User: The only tryptophan in my target, a DUF2653 domain-containing protein from Sporosarcina, lies on a helix at the site an antibody Fv is modelled to cover.

Target: MEPLIISEQDIINSICLFMSHEKEIEPDEVEVELIYDDEAEMAFTAETCIQSETELIPTSKMIAALRLWIDLYTDLDGISAGIQLHFNENDGIYATVR

Starting Fv: VH: EVQLVQSGAEVKKPGASVKVSCKASGYTISSYGTYWVRQAPGQGLEWIGEINLLFNIINFNEKFKSRATLTVDTSTSTAYLELSSLRSEDTAVYYCARGYFMDYWGQGTLVTVSS VL: DIQMTQSPSSLSASVGDRVTITCKASQNIGNLLAWFQQKPGKAPKGLIRSATTLESGVPSRFSGSGSGTDFTLTISSLQPEDFATYYCQQAKGPPTTFGQGTKVEIK

Predicted structure:
Amino acid sequence: MEPLIISEQDIINSICLFMSHEKEIEPDEVEVELIYDDEAEMAFTAETCIQSETELIPTSKMIAALRLWIDLYTDLDGISAGIQLHFNENDGIYATVR
Amino acid sequence: EVQLVQSGAEVKKPGASVKVSCKASGYTISSYGTYWVRQAPGQGLEWIGEINLLFNIINFNEKFKSRATLTVDTSTSTAYLELSSLRSEDTAVYYCARGYFMDYWGQGTLVTVSS
Amino acid sequence: DIQMTQSPSSLSASVGDRVTITCKASQNIGNLLAWFQQKPGKAPKGLIRSATTLESGVPSRFSGSGSGTDFTLTISSLQPEDFATYYCQQAKGPPTTFGQGTKVEIK
């Protein structure tokens, strides 16, 4: 069975949605930058900026945002889904869902 | 102020199509999903589908998938539901709503299908 | 598809009563649940999002609780304007589904 692929832009937008839900603000108020650093303890993180305040988003929260997206927009179960983050030079950061 | 204003009531014959509009103001329509829900007389709420331009997603209740079309015109900030091959059981009030928790609703559009 | 079962289907109550409406999901939906109030001839109005968060402008006598599969809407002291039909909605996944509604009537 082919895994579902979540693009870099969809990961960014999922974090916007998740933070808007968590912070009770509009999604377009959230700016997101995804970060890959294979030398760091957490290779995948994100930085959000809301009204000039920045926050580092750990990998676990990025995964939580993707679980919300999976629940809302796919027929998969975000709670039980196997989610992996990946990086390559062509696609940037993306996720696979099993 | 967030507002969703829908087009007026429609009377249709079986087999016809209807196109209901939903004009959004007070927010950027492409930043939220637009949800369509209907309510037959004396009945509960039934989800028809959703369109979300941010994720390029259109999802339908399987019941309507073959007959429903959802679009958004961002230049006019208007979402549309088109339902074809109408039957008498499609008589209902049709609502648009914003976002997955449907925090704002249009006023509703009565579509009556009678022979 | 996720089925939402509301209880009761209707109830009669007096002004000042504490009213409790329950909603059960056929599978775990986390906190992806909303409550709505609908008066005859009107569109539904959001009351609660995320199972427990009051929508703006909703009186504090309304509260929501629960997570997972079992959810409750409570009206602590019923007012005349609260006689309406109440719906729960799950947002976990397509299709989004509603409970069948609970009609709250004057006793």
């Amino acid at each position: 069975m082919e895994p579902l692929i979540i693009s870099e832009q969809d990961i960014i937008n999922s974090i916007c949605l998740f933070m808007s839900h968590e912070k009770e603000i509009e999604p377009d108020e959230v700016e997101v930058e995804l970060i890959y650093d294979d030398e760091a303890e957490m290779a995948f993180t994100a930085e959000t900026c809301i009204q000039s305040e920045t926050e580092l988003i750990p990998t676990s929260k990025m995964i939580a945002a993707l679980r919300l997206w999976i629940d809302l927009y796919t027929d998969l179960d975000g709670i039980s889904a196997g989610i992996q983050l990946h990086f390559n030079e062509n696609d940037g950061i993306y996720a696979t869902v099993r | 102020e967030v507002q969703l204003v829908q087009s007026g009531a429609e009377v249709k014959k079986p087999g016809a199509s209807v196109k209901v509009s939903c004009k959004a103001s007070g927010y950027t329509i492409s930043s939220y999903g637009t949800y369509w829900v209907r309510q037959a007389p004396g009945q509960g709420l039934e989800w028809i589908g959703e369109i979300n331009l941010l994720f390029n997603i259109i999802n339908f209740n399987e019941k309507f998938k073959s007959r429903a079309t959802l679009t958004v015109d961002t230049s006019t900030s208007t979402a549309y539901l088109e339902l074809s091959s109408l039957r008498s059981e499609d008589t209902a009030v049709y609502y648009c709503a914003r976002g997955y928790f449907m925090d704002y609703w249009g006023q509703g559009t009565l579509v009556t299908v009678s022979s | 598809d996720i089925q939402m079962t509301q209880s009761p289907s209707s109830l009669s109550a007096s002004v000042g009563d504490r009213v409790t409406i329950t909603c059960k999901a056929s599978q775990n939906i986390g906190n992806l649940l909303a409550w709505f109030q609908q008066k005859p001839g009107k569109a539904p109005k959001g009351l609660i999002r995320s199972a427990t968060t009051l929508e703006s402008g909703v009186p504090s006598r309304f509260s929501g609780s629960g997570s997972g599969t079992d959810f409750t809407l409570t009206i602590s002291s019923l007012q005349p304007e609260d006689f309406a039909t109440y719906y729960c909605q799950q947002a976990k996944g397509p299709p989004t589904t509603f409970g069948q509604g609970t009609k709250v009537e004057i006793k």

What should I know before asking about mutations?

Reply: Every structure and binding effect here comes from computation, not measurement. Numbering is sequential along each chain, and each variant is compared with the template, the best design so far.

User: Light-chain N28Q + G93D: keep or toss, binding-wise?

Reply: Toss; predicted binding worsens sharply, and no reliable pose emerges. In the template, light-chain Asn28 only grazes target Ile79, while Gly93 forms a backbone hydrogen bond with target Asp71. An aspartate there could crowd that approach and repel the target's acid, though the two mutations aren't separated.

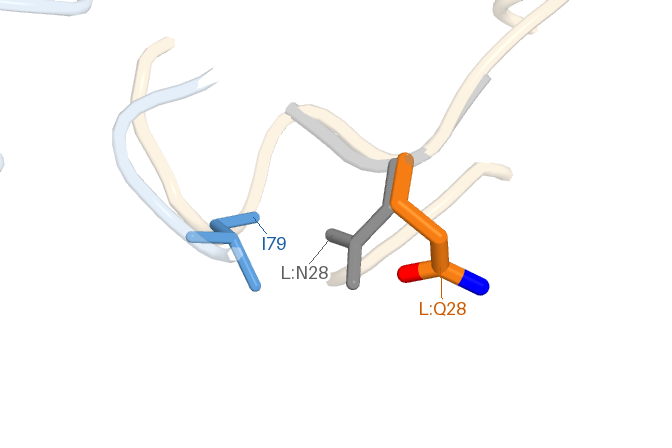
Light-chain N28Q overlaid on the template's pose near target Ile79, with the old side chain gray, the new one orange and target residues blue. The close-ups each come from a single predicted structure, whose polar contacts are dashed; a bond that most other predictions lack is treated as absent in the text.

User: I'm deciding whether to order heavy-chain Y32K + light-chain A91G. Better or worse than the template?

Reply: Much worse; predicted binding drops and the pose becomes uncertain. Heavy-chain Tyr32 hydrogen-bonds to target Glu26 and lies against it and Pro27. Lysine suits the charge but offers no flat ring. Light-chain Ala91 hardly reaches target Leu72, though glycine might loosen its loop.

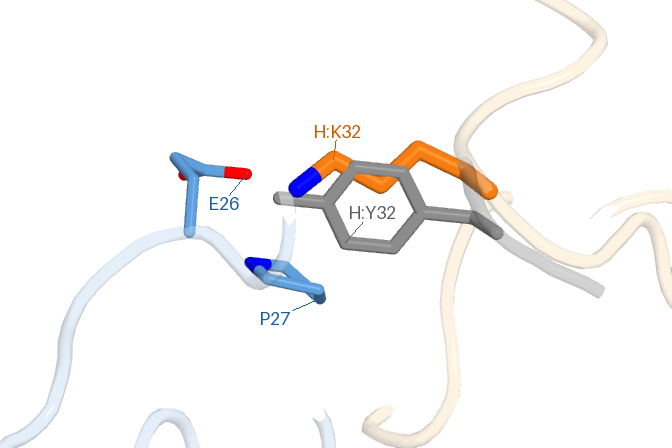
Heavy-chain Y32K overlaid on the template's pose, beside target Glu26 and Pro27.

User: True or false: with heavy-chain L54S + F55M, the Fv no longer binds as well as the template.

Reply: True; it is predicted to bind far less well, with no dependable pose. Heavy-chain Leu54 rests on target Asn13, and Phe55 nestles among target Asp10, Asn13, Ser14, Leu17, Trp69 and Tyr73. A small serine and a flexible methionine probably fill this space poorly.

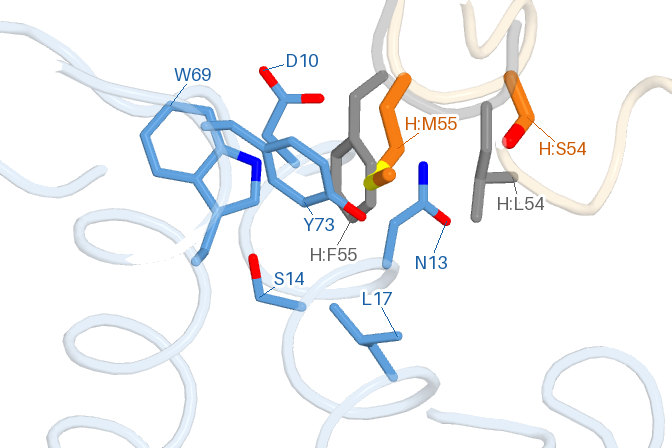
Heavy-chain L54S + F55M overlaid on the template's pose, with target Asn13, Leu17, Trp69 and Tyr73.

User: Keep or toss heavy-chain I57V + light-chain A91F + P94W?

Reply: Toss; modelled binding falls steeply and the Fv has no clear placement. Heavy-chain Ile57 leans on target Trp69 and Tyr73, and valine shortens that reach. Light-chain Ala91 skims target Leu72 and Pro94 meets Tyr73 and Thr74, so two big rings may overcrowd that loop.

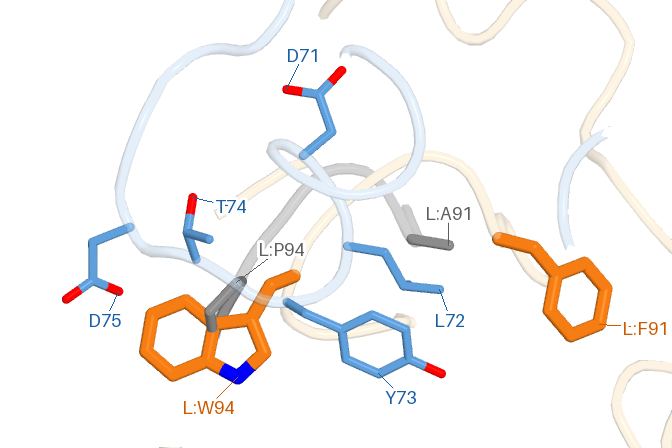
Light-chain A91F + P94W near target Leu72, Tyr73 and Thr74.

User: If I order heavy-chain F101Q + light-chain R49Y, should I expect better or worse binding?

Reply: Far worse, by prediction, without a trustworthy pose. Heavy-chain Phe101 sits against target His21, and light-chain Arg49, a framework residue, forms a salt bridge with target Glu24. The variant gives up both that ring and that charge, and either loss could matter.

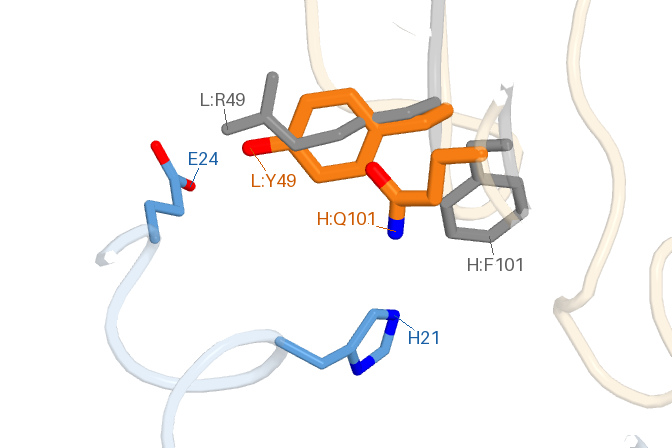
Heavy-chain F101Q + light-chain R49Y overlaid on the template's pose, with target His21 and Glu24.

User: True or false: heavy-chain Y32W + Y100F weakens binding.

Reply: False; predicted binding improves, and this becomes the template. Heavy-chain Phe100 keeps the tyrosine's contacts with target Leu17 and Leu72 and adds Leu68; shedding a hydroxyl plausibly suits such a greasy patch. Heavy-chain Trp32 stays on target Pro27 but lets go of Glu26, which trades its salt bridge with heavy-chain Arg98 for hydrogen bonds with heavy-chain Thr28. Neither mutation can take sole credit.

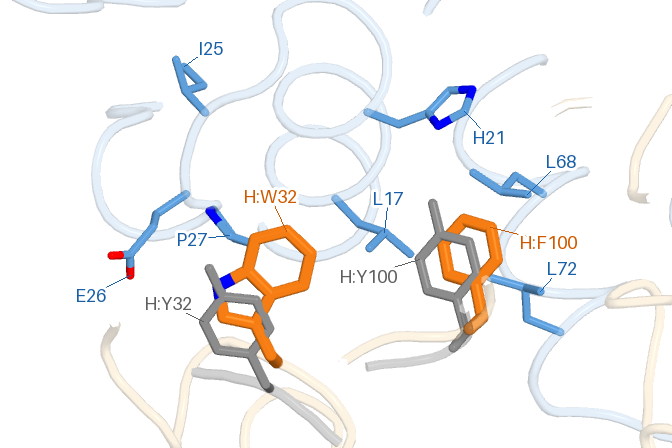
Heavy-chain Y32W + Y100F with target Leu17, Glu26, Pro27, Leu68 and Leu72.

User: Heavy-chain S31T + W32Y + L54F: keep or toss?

Reply: Keep; computed binding improves, so all three carry forward. Heavy-chain Phe54 packs against target Cys16, Pro27 and Asp28, where leucine touched Asn13. Heavy-chain Thr31 leaves serine's contact with target Pro27 to hydrogen-bond with Glu26 and touch Asp28, while the restored Tyr32 settles on target Glu26. The larger ring at 54 may help bridge the two target helices, but it arrives in company.

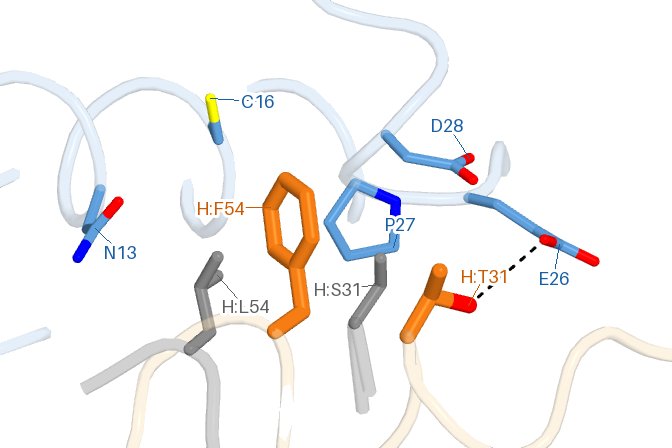
Heavy-chain S31T + L54F with target Asn13, Cys16, Glu26, Pro27 and Asp28.

User: I might order heavy-chain Y27G + light-chain G30L. Does it bind better or worse?

Reply: Much worse in the prediction, which finds no convincing pose. Heavy-chain Tyr27 merely brushes target Glu26, as light-chain Gly30 does target Ile79, so contacts don't explain this. The tyrosine may support the shape of its own loop.

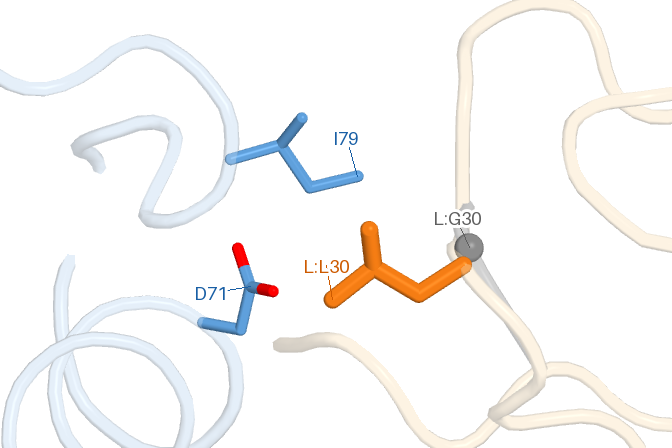
Light-chain G30L overlaid on the template's pose near target Asp71 and Ile79.

User: True or false: heavy-chain I57T + F101S + light-chain G93R binds less well than the template.

Reply: True; expected binding is far weaker, with the pose unresolved. Small polar residues replace heavy-chain Ile57, on target Trp69 and Tyr73, and heavy-chain Phe101, on target His21. Light-chain Gly93 lies just within reach of target Asp71 and Leu72, where arginine may be too bulky despite its complementary charge.

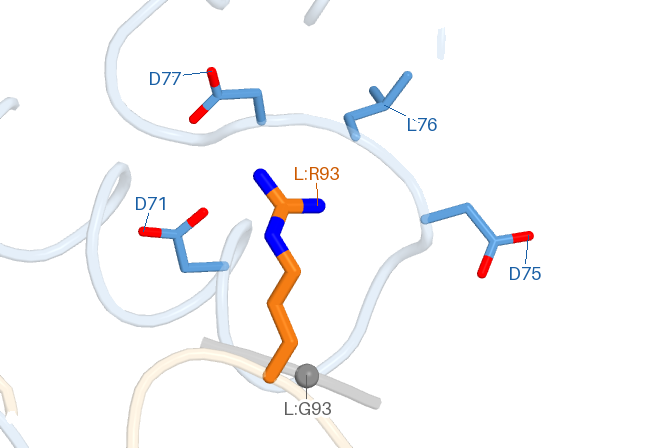
Light-chain G93R near target Asp71, Asp75, Leu76 and Asp77.

User: Light-chain P95T on its own: keep or toss?

Reply: Keep; predicted binding improves, making this the template. Neither residue steadily touches the target, so the effect is presumably indirect, perhaps through the shape of the third light-chain loop. Across the interface, heavy-chain Tyr32 takes over hydrogen bonding to target Glu26 from heavy-chain Thr28 and Thr31, which now meet target Asp28 and Pro27, respectively.

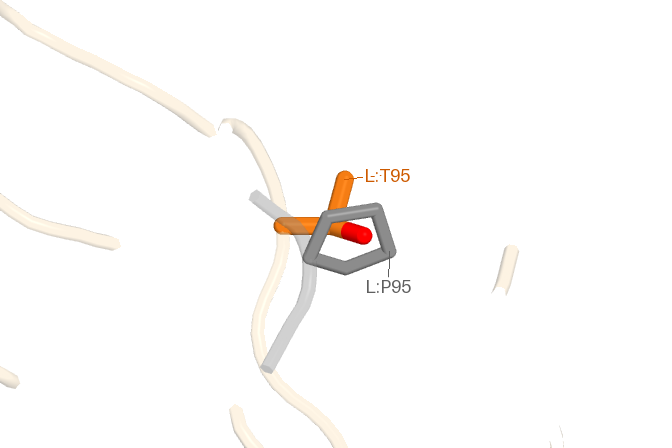
Light-chain P95T, with no target residue close enough to draw.

User: Would ordering heavy-chain F54Q + light-chain S50P get me a better or worse binder?

Reply: Far worse; modelled binding drops. Heavy-chain Gln54 still touches target Asn13 but loses the backbone hydrogen bond to it and the ring's packing on Cys16 and Pro27. Light-chain position 50 has no steady contact either way, yet neighboring Arg49 loses its salt bridge to target Glu24, and light-chain Leu32 leaves target Leu72. Proline may distort its loop, so both mutations are suspects.

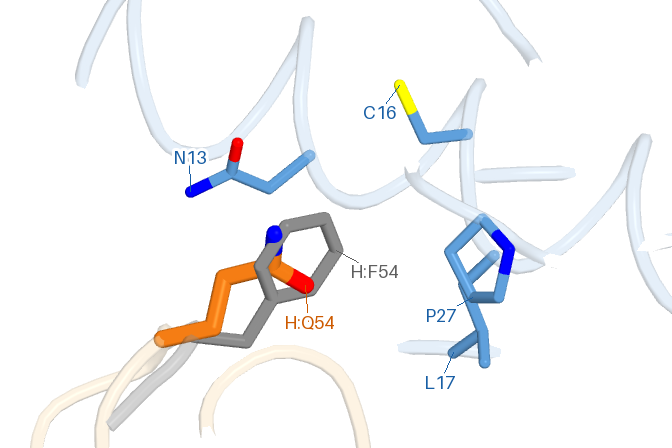
Heavy-chain F54Q with target Asn13, Cys16, Leu17 and Pro27.

User: True or false: with light-chain I29V + G30K, binding falls below the template's.

Reply: False; it is predicted to bind better, and both mutations join the template. Where glycine made no lasting contact, light-chain Lys30 lies along target Asp71 and forms salt bridges with it and Asp77. Light-chain Lys92 gives up its own bridge to target Asp71, instead packing there and hydrogen-bonding to the Thr74 backbone. Charge pairing is the likely gain, though light-chain Val29, off the interface like the isoleucine before it, could contribute.

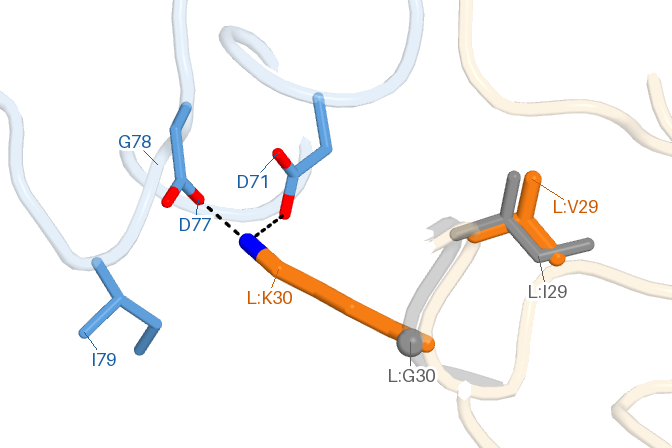
Light-chain I29V + G30K near target Asp71, Asp77, Gly78 and Ile79.

User: Heavy-chain R98K + light-chain P94T: keep or toss?

Reply: Toss; computed binding worsens greatly. Heavy-chain Arg98 has its salt bridge to target Glu26 in this template, and the shorter lysine scarcely gets there. Light-chain Thr94 keeps proline's packing on target Thr74 and Asp75 and adds hydrogen bonds to Asp75, but heavy-chain Phe100 slips off target Leu17. Extra hydrogen bonds don't guarantee a better interface.

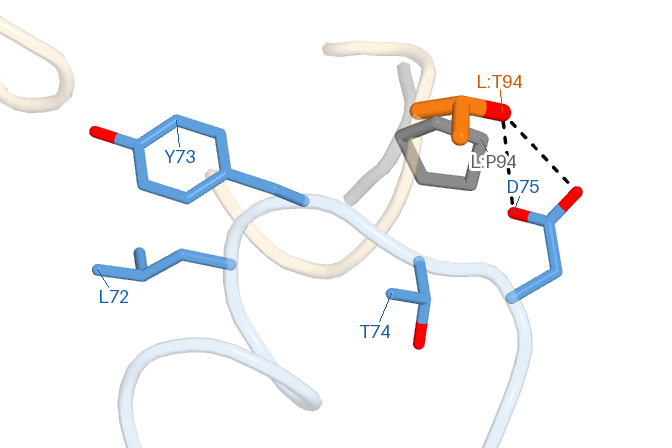
Light-chain P94T beside target Tyr73, Thr74 and Asp75.

User: I'm weighing an order for heavy-chain Y32M + F54W + F101W. Better or worse?

Reply: Worse; predicted binding drops. Heavy-chain Trp54 preserves the phenylalanine's contacts and adds a hydrogen bond to the target Asn13 backbone, and heavy-chain Trp101 firms up a faint contact with target His21. But heavy-chain Met32 loses tyrosine's hydrogen bond to target Glu26 and most of its packing on Glu26 and Pro27, which may outweigh those gains.

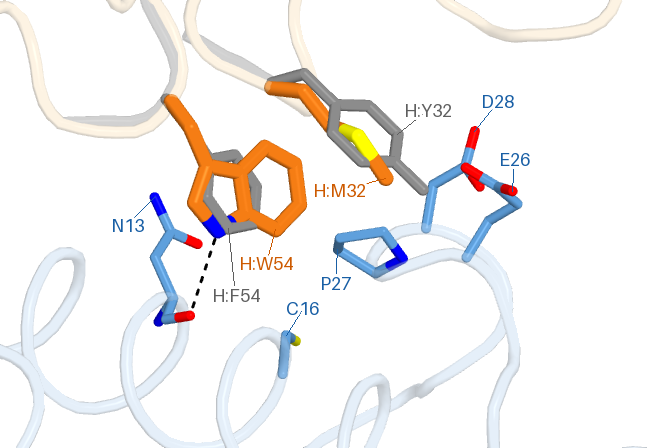
Heavy-chain Y32M + F54W with target Asn13, Cys16, Glu26 and Pro27.

User: True or false: heavy-chain F55G costs binding.

Reply: True; predicted binding is far weaker, and no firm pose remains. This lone mutation removes the ring seated between the target helix carrying Asn13 and Leu17 and the one carrying Trp69 and Tyr73. That points to heavy-chain Phe55 as an anchor.

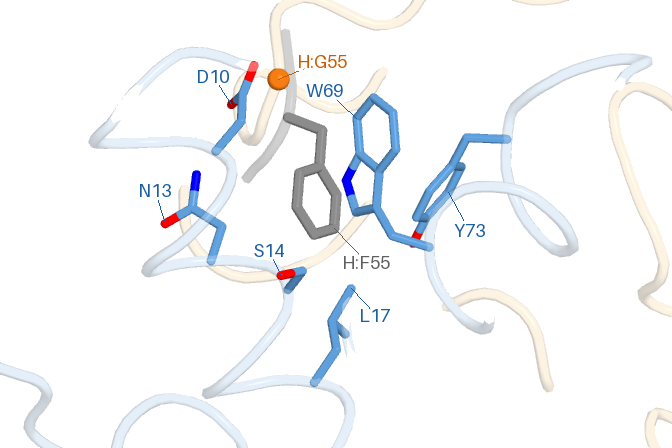
Heavy-chain F55G with target Asp10, Asn13, Ser14, Leu17, Trp69 and Tyr73.

User: What about heavy-chain F54L + F55I, keep or toss?

Reply: Toss; expected binding declines steeply, with no credible pose. Heavy-chain Phe54 covers target Asn13, Cys16 and Pro27, but leucine there was compatible with a pose in earlier designs. Suspicion therefore falls more on Ile55, whose branched shape probably can't replace a flat ring against target Trp69 and Tyr73.

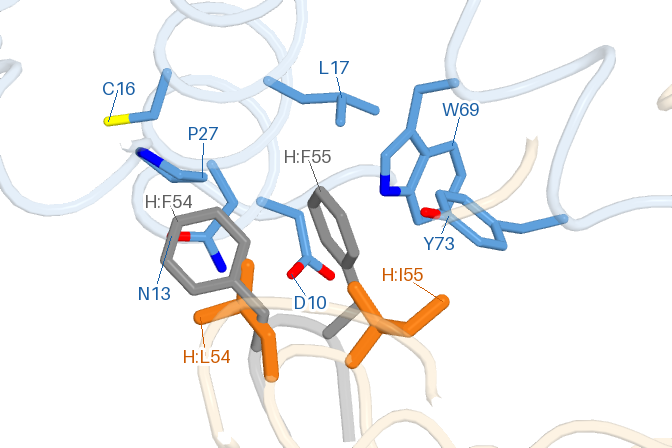
Heavy-chain F54L + F55I with target Asn13, Cys16, Pro27, Trp69 and Tyr73.

User: Should I order light-chain G93N? Does it bind better or worse than the template?

Reply: Worse; modelled binding drops. Light-chain Gly93 makes backbone hydrogen bonds with target Asp71 and Leu72, and asparagine holds only Asp71. Next door, light-chain Lys92 regains its salt bridge to target Asp71 but releases the backbone of Thr74 and Leu76. Glycine's size or flexibility seems to permit the close fit.

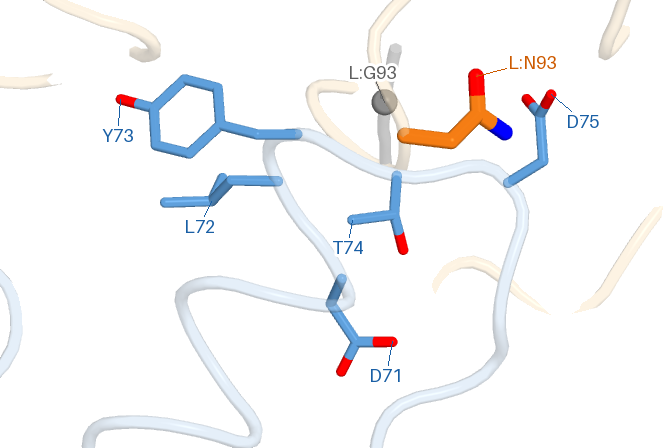
Light-chain G93N beside target Asp71, Leu72 and Thr74.

User: True or false: heavy-chain N52K + light-chain G93A + P94G no longer binds as well as the template.

Reply: True; it is predicted to bind much less well, and its placement is uncertain. Heavy-chain Asn52 hydrogen-bonds to target Tyr73, a spot where lysine may be too long. In the light chain, Ala93 adds a methyl where the backbones meet, and Gly94 removes the ring resting on target Thr74 and Asp75. Any of these could be responsible.

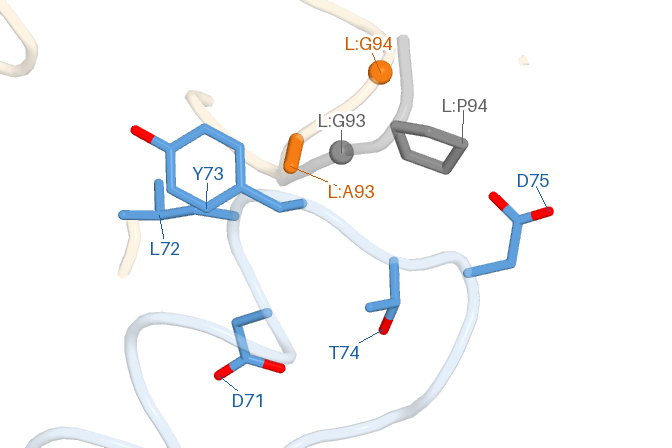
Light-chain G93A + P94G near target Asp71, Leu72, Thr74 and Asp75.

User: Which design comes out best overall?

Reply: The one carrying heavy-chain S31T + L54F + Y100F and light-chain I29V + G30K + P95T. It is predicted to bind far better than the starting Fv, with a confidently modelled interface.

Final Fv: VH: EVQLVQSGAEVKKPGASVKVSCKASGYTISTYGTYWVRQAPGQGLEWIGEINLFFNIINFNEKFKSRATLTVDTSTSTAYLELSSLRSEDTAVYYCARGFFMDYWGQGTLVTVSS VL: DIQMTQSPSSLSASVGDRVTITCKASQNVKNLLAWFQQKPGKAPKGLIRSATTLESGVPSRFSGSGSGTDFTLTISSLQPEDFATYYCQQAKGPTTTFGQGTKVEIK

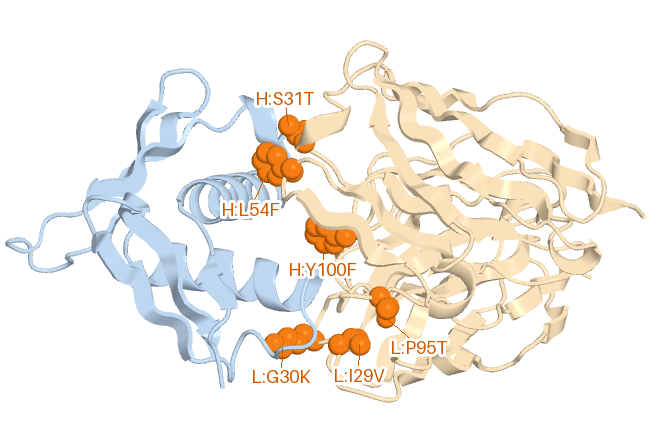
The whole final complex, with the target pale blue, the Fv pale orange and side chains that differ from the start as orange spheres.

User: So what does this target want from a binder?

Reply: The predictions favor aromatic rings on its helices: heavy-chain Phe55 among target Leu17, Trp69 and Tyr73, Phe54 over target Cys16 and Pro27, and Phe100 on target Leu17 and Leu72. Heavy-chain Asn52 and Ile57 supply a hydrogen bond and nonpolar packing to target Tyr73.

Around the acidic rim, they favor well-placed positive charges and hydrogen-bond donors: heavy-chain Tyr32 and Arg98 for target Glu26, light-chain Arg49 for target Glu24, and light-chain Lys30 for target Asp71 and Asp77. The third light-chain loop fits closely along the target from Asp71 to Leu76, using Lys92, Gly93 and Pro94, and does better with threonine than proline at 95.

They argue most directly against removing the ring at heavy-chain 55 or adding a side chain at light-chain 93. On evidence from combined mutations only, also avoid small or polar residues at heavy-chain 54, 57 and 101, nonaromatic ones at heavy-chain 32, and replacing either arginine or light-chain Pro94.